Engineer: The target is an archaeal error-prone DNA polymerase.

Target sequence: MRFDLHVHSNCSDGRDEVRTILRAAAGRGLSGLSITDHDTLQGSLKALRIIREEKLDLILISGGEVTTDEGHLLVLGVQELPPRGRSPEETAEMAHEQGGIAIVPHPYHPFRHAIGRIPDCDAVEVYNSKHLFGIANARARMGAKKRHLPMVAGSDSHFAATVGLGVTEIEADDAEEAVAAIRDGRTRVIGKRTPPKFFIGNTVQSICRIVKKGVRRGRKV

Starting minibinder: GVSQEEFNQLGFVLLEDFLEYEKKGQPDAFIGELEIFIADVDPEKEDDEELKAIKQISQMMVNEVNS

Predicted starting complex, target first:
């Protein structure tokens, strides 16, 4: 079953209403999602209400993206978000007290509110489709492997058009089972990309020369 | 191992990373990130063919920049 675990609505800095996001998720064949607005459950609460009222075939994992004192941390499967400004580890502990989990999103992303390390948490977002930083994703995968942590993917969508571009495969009949599956590492990250048409014909060696020229242009002579 | 097409796709992904670092005025920081990743991967112990390919490409880029 296909889940997008990292989505923003207009309850924070996303551009689209929750209902539009849910329609996009269903239209892309997702089985579930988490609406993880910054420091609020309001997006998830709206989603749960709409799913119930319209009888949508979607599993919603309630959650939010909490602003810790080191950067952002996803908190899923909770009824109240931990307060902002605590450490990642304190935030994770507060999630655990509610039967929830903490997921470090894009821990090595260079230009966002990344924590910059993998804290004591339940899983690592090793693929974020909003930013195609392949080296940051690869570092996250190596870090998760070394720590024996479960791996997940999310879109970090801020538009309905990008919902479902980051997918975690999970077998679960409801949100509680999905959270348990993530905690146990019963997840699969979808990993392959199709290159843009204009790229066909370039070799890795030619790409390395482009990088060399760019680095040399950036240095004072 | 990965196919030649997959290898070239991974090279393009790293080029897109580089172009964003260059746009931010930090091209040397990209090289530093490659060096961190290269050090993290032991090709004799790593069984993920994609991670090994990314290490190989990262090493090729570092070598080219230093040539």

Analyst: Every structure, gain, loss and tie here is computed rather than measured.

Engineer: Does the binder mutation Phe12→Met, in helix 1, improve binding?

Analyst: No, predicted binding is neither better nor worse. Methionine keeps the target's Phe199 and trades Pro196 and Phe198 for Ile207, apparently an even exchange of hydrophobic contacts. The starting design remains the parent.

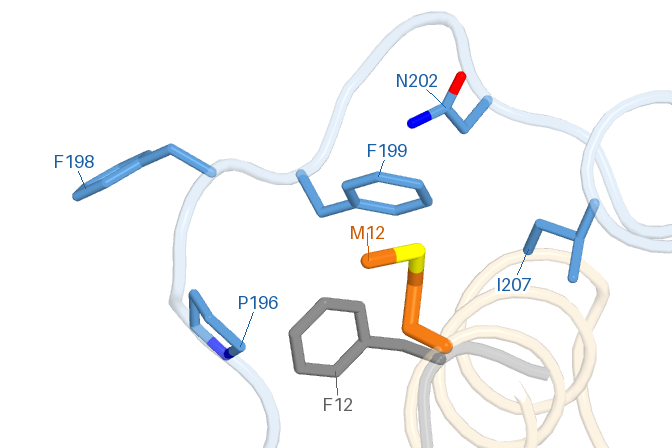
Phe12→Met, old side chain gray and new orange, with target Pro196, Phe198, Phe199 and Ile207 in blue. Dashes in these pictures mark polar contacts in a single prediction; the text counts only contacts that most of the models share.

Engineer: Is Phe12→Val likely to be harmful?

Analyst: No, it is predicted to be neutral. The shorter valine reaches only the target's Phe199, suggesting that an aromatic ring is dispensable here. The parent stays.

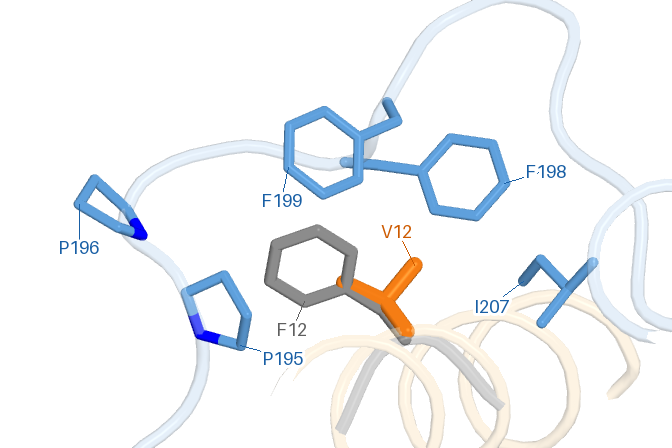
Phe12→Val with target Pro196, Phe198 and Phe199.

Engineer: If built, would a variant with Ile36→Leu in helix 2 and Ser58→Asn in helix 3 beat the parent?

Analyst: Probably not; it is expected to fall far short. Ile36 rests against the target's Arg139, while Ser58 only grazes target Ile135. The variant cannot be placed reliably, so its contacts offer no explanation.

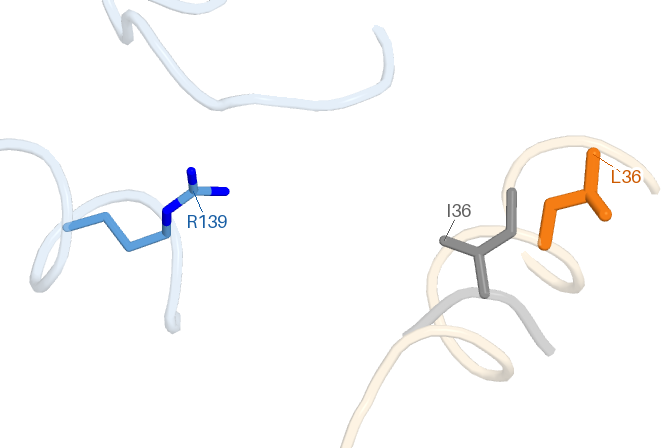
Ile36→Leu with target Arg139.

Engineer: True or false: Lys24→Glu in helix 1, together with Ile36→Leu, would boost affinity.

Analyst: False; predicted affinity goes down. The positions still meet the target's Phe111 and Arg139, respectively. Elsewhere, binder Glu64 gains a salt bridge to target Lys212, and binder Val65 loses a backbone hydrogen bond to target Arg216. Nothing here clearly explains the decline.

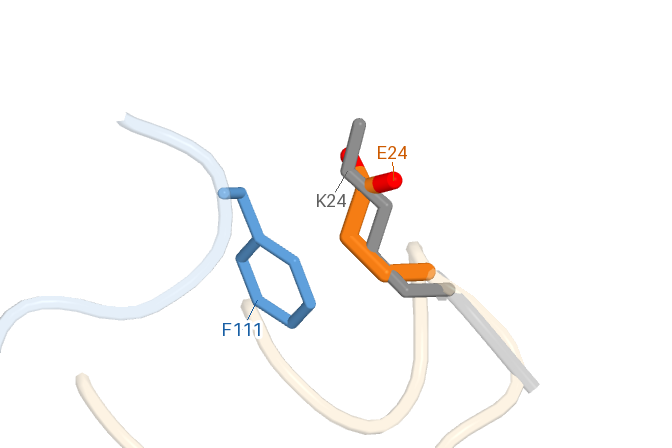
Lys24→Glu with target Phe111.

Engineer: Which better describes Glu16→Lys, in helix 1: stronger than the parent, or weaker?

Analyst: Stronger, by prediction, and it becomes the new parent. Glu16 forms a salt bridge with the target's Arg193, whereas lysine has no lasting partner. The contacts don't explain the gain, but that bridge appears unnecessary.

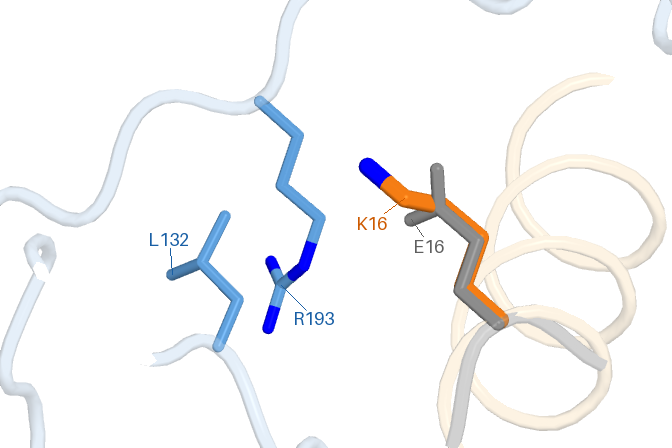
Glu16→Lys with target Leu132 and Arg193.

Engineer: Comment on whether Val41→Gln in the loop, with Glu50→Pro in helix 3, favours binding.

Analyst: The pair strongly disfavours predicted binding and leaves no dependable bound structure. In the parent, Val41 lies against target Met142 and Glu50 pairs with target Arg141. Glutamine makes a greasy contact polar, while proline removes a charge and may distort the helix. Either could be responsible.

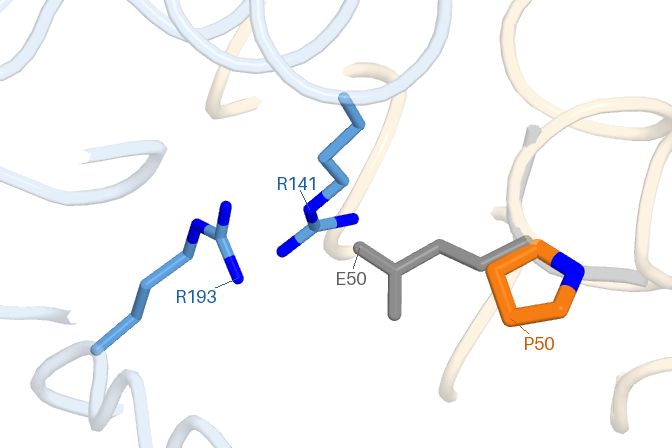
Glu50→Pro, overlaid on the parent's pose, with target Arg141 and Arg193.

Engineer: Is Phe18→Leu in helix 1, plus Ile31→Tyr in helix 2, an improvement?

Analyst: No, a predicted regression. Leucine keeps the target's Val211 and Val215 but loses Gly214, and tyrosine meets Val215 as isoleucine does. A broad ring may better fill the hollow beside a glycine, though tyrosine's bulk could also be at fault.

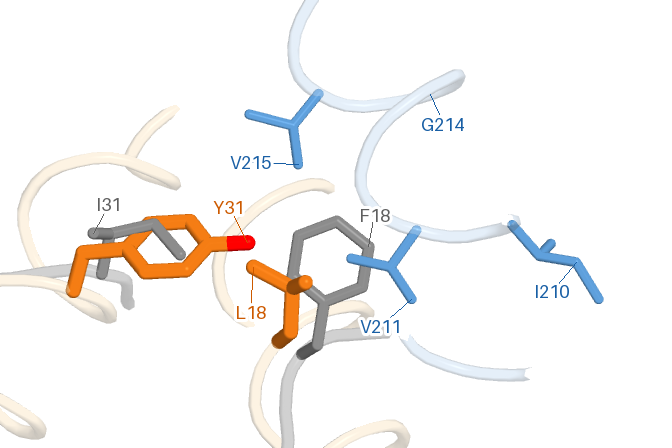
Phe18→Leu and Ile31→Tyr with target Val211, Gly214 and Val215.

Engineer: Are Glu33→Trp in helix 2 and Glu64→Gln in helix 3 likely to do harm together?

Analyst: Yes, the predicted harm is large. Tryptophan touches the target's Arg139 but forfeits the salt bridge. Glutamine stays against target Cys208, Arg209 and Lys212 but loses the hydrogen bond to Gln205. Both remove negative charge beside basic residues, a plausible cost that this trial cannot divide between them.

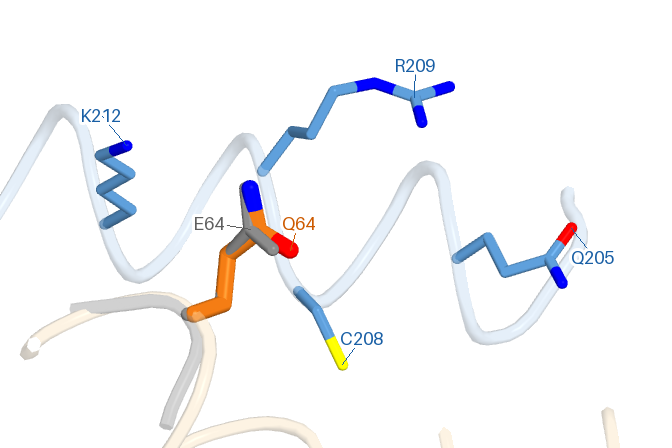
Glu64→Gln with target Gln205, Cys208, Arg209 and Lys212.

Engineer: Would Ile36→Leu alone beat the parent?

Analyst: Probably not; they are modelled as even. Both isomers lean on the target's Arg139. This casts suspicion on Ser58→Asn, or the combination, in the earlier trial, although the parent has since changed.

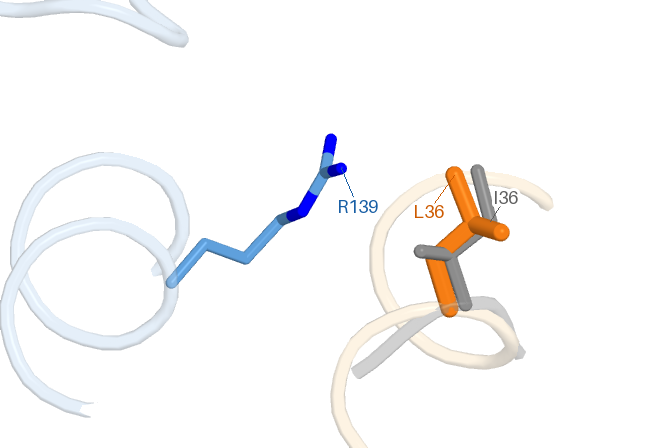
Ile36→Leu with target Arg139.

Engineer: True or false: Asp48→Ala, in the loop, would raise affinity.

Analyst: False; computed affinity drops sharply. Asp48 only brushes the target's Lys145, and alanine makes no stable contact. However, binder Ile36 and Phe37 lose their packing against target Arg139, and binder Asp40 loses its backbone hydrogen bond to target Lys146. The aspartate may shape the loop or complement the nearby positive charge.

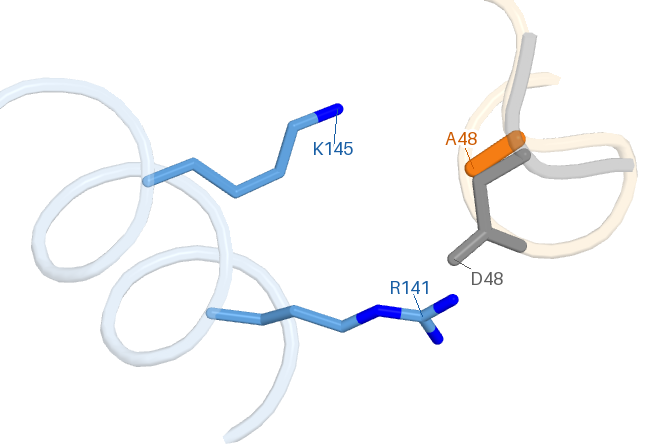
Asp48→Ala with target Arg141 and Lys145.

Engineer: With Phe37→Leu in helix 2 and Ser67→Val at the C-terminus, is the binder stronger or weaker?

Analyst: Weaker, as modelled. Phe37 spans the target's Ile135, Ala138, Arg139 and Met142, while leucine reaches only Ala138. Valine gives up Ser67's hydrogen bonds to target Lys212 and Arg216. Either loss could matter, and binder Phe30's new packing against target Ile135 and Val211 apparently cannot compensate.

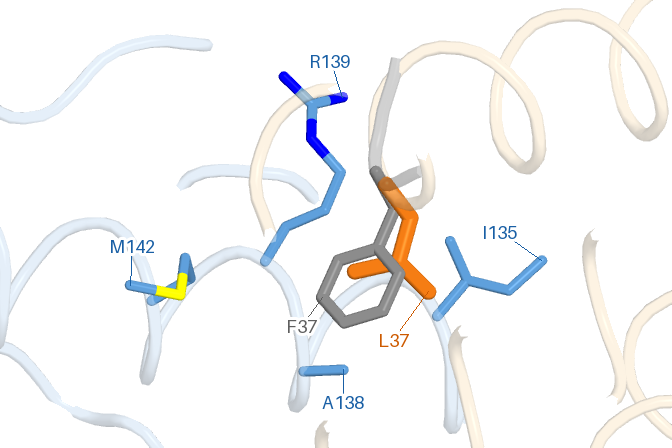
Phe37→Leu with target Ile135, Ala138, Arg139 and Met142.

Engineer: Does Lys24→Glu by itself favour or disfavour binding?

Analyst: It is predicted to do neither. Both side chains lie against the target's Phe111, perhaps through their methylene groups, regardless of charge. So Lys24→Glu and Ile36→Leu are each neutral on this parent, though together they set the starting design back.

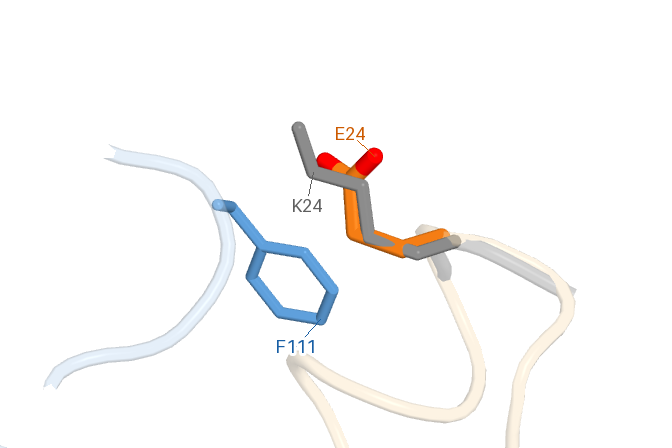
Lys24→Glu with target Phe111.

Engineer: Does Glu49→Gln, in helix 3, improve binding?

Analyst: No, predicted binding is about the same. Neither residue holds a contact with the target, which may be why this charge is expendable.

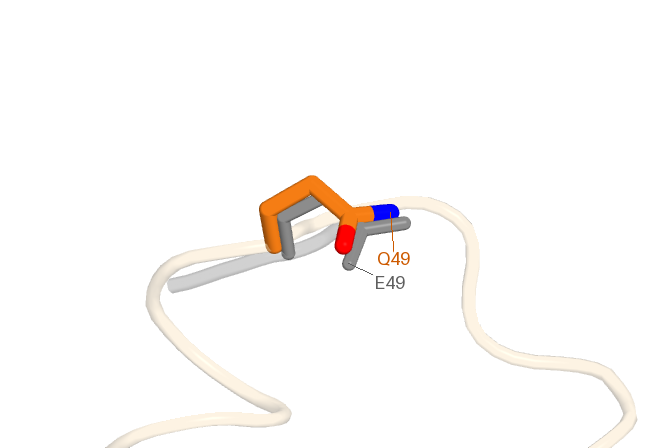
Glu49→Gln, with no target residue near enough to draw.

Engineer: Is combining Leu51→Lys and Met61→Glu, both in helix 3, likely to hurt?

Analyst: Yes, severely, according to the prediction. Leu51 covers the target's Ala138 and Met142, and Met61 covers its Cys208 and Val211. The variant has no trustworthy placement, but burying charges against these nonpolar patches is probably costly. Neither mutation is isolated.

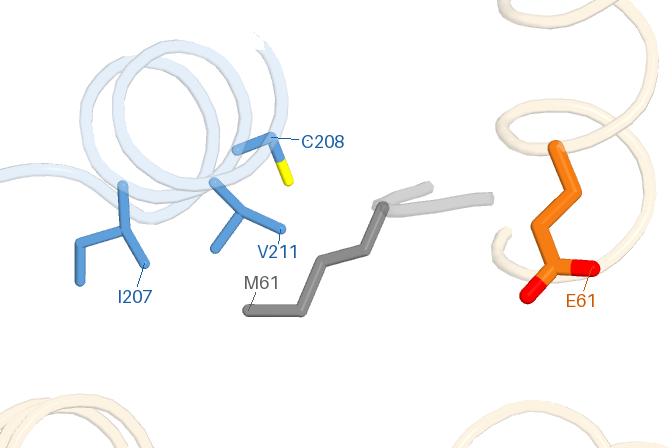
Met61→Glu, overlaid on the parent's pose, with target Ile207, Cys208 and Val211.

Engineer: Would Phe12→Met with Lys24→His beat the parent, if built?

Analyst: Most likely, yes; predicted binding improves, and both mutations join Lys16 in the new parent. Position 12 shifts from the target's Pro196 and Phe198 to Phe199 and Ile207. Histidine keeps the contact with target Phe111, and binder Leu10 now reaches target Arg193. A ring may suit Phe111, but histidine cannot take sole credit, since the neutral Phe12→Met trial lacks Lys16.

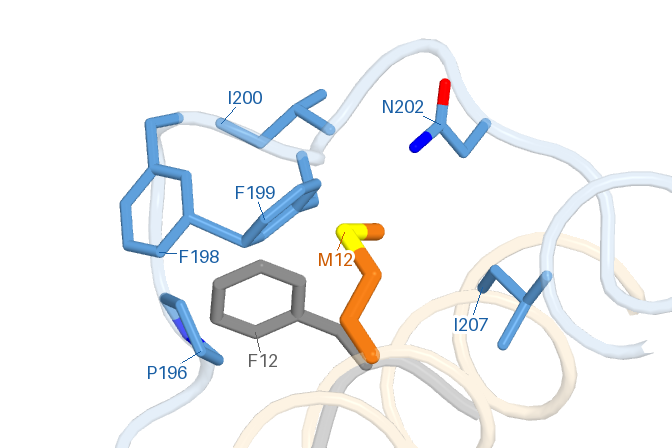
Phe12→Met with target Pro196, Phe198, Phe199 and Ile207.

Engineer: True or false: Asp28→Glu, in helix 2, would boost affinity.

Analyst: False; expected affinity stays level. Either acid rests against the target's Arg219 and forms a salt bridge, so the extra length seems immaterial.

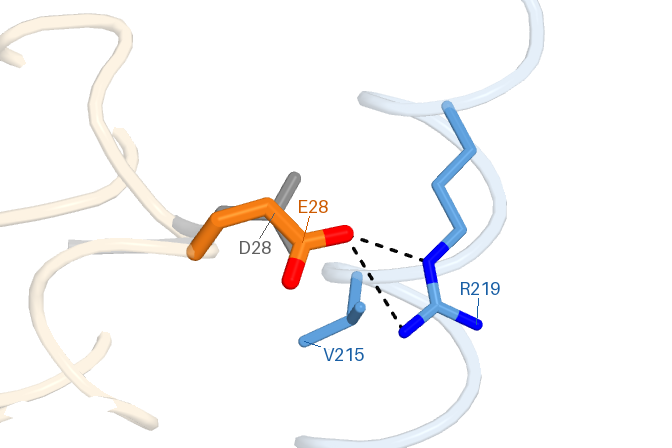
Asp28→Glu with target Val215 and Arg219.

Engineer: Does Asn8→Asp, in helix 1, make a stronger binder or a weaker one?

Analyst: Neither; it is predicted to bind equivalently. Both residues merely skim the target's Asn202, Thr203, Val204 and Ile207. Binder Asp48 loses the salt bridge it makes to target Arg141 in this parent, at no evident cost. The parent stays.

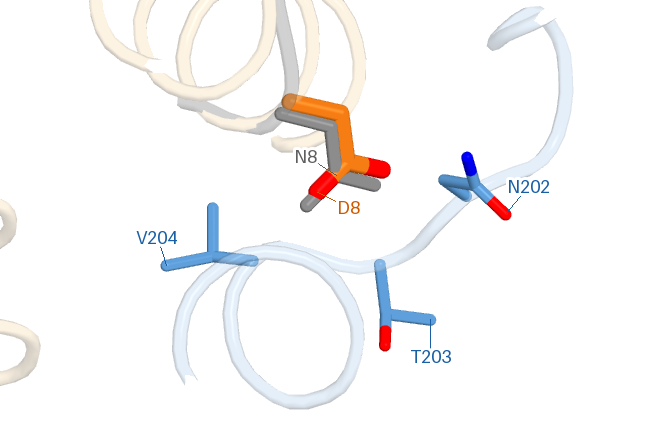
Asn8→Asp with target Asn202, Thr203 and Val204.

Engineer: Which design is best overall?

Analyst: The one carrying Phe12→Met, Glu16→Lys and Lys24→His. It is predicted to bind better than the start, with a confidently modelled interface in which Lys16 touches target Pro196.

Final sequence: GVSQEEFNQLGMVLLKDFLEYEKHGQPDAFIGELEIFIADVDPEKEDDEELKAIKQISQMMVNEVNS

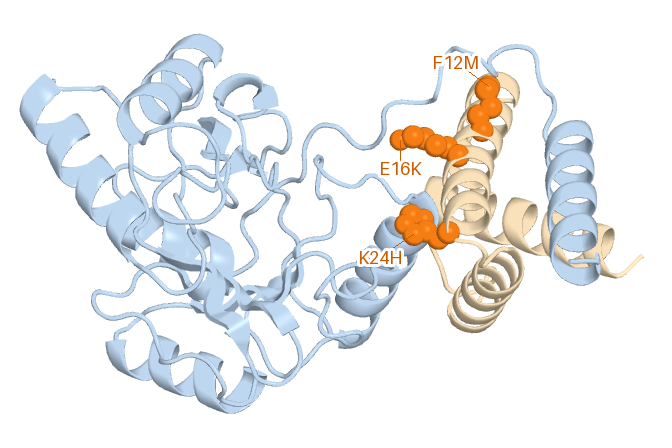
The final complex, target pale blue and binder pale orange, with the mutated side chains as orange spheres.

Engineer: What does this target want from a binder?

Analyst: The predictions favour hydrophobic packing bordered by acids. Binder Phe37, Val41 and Leu51 cover the target helix around Ala138 and Met142, while binder Phe18 and Met61 cover the target helix from Cys208 to Val215. Keep rings at 18 and 37, and nonpolar side chains at the others. Binder Glu33 and Glu64 complement target Arg139, Arg209 and Lys212. These preferences come from paired mutations, so each is an inference. The clearest individual case is for keeping Asp48 in the binder's loop.

The predictions also favour lysine over glutamate at binder position 16, and Met12 together with His24. Position 12 accepts several hydrophobic residues, and 8, 28, 36 and 49 each tolerate a conservative swap. Avoid charges on the hydrophobic face, and be wary of proline in helix 3, a larger residue at 58, or losing Ser67's hydrogen bonds.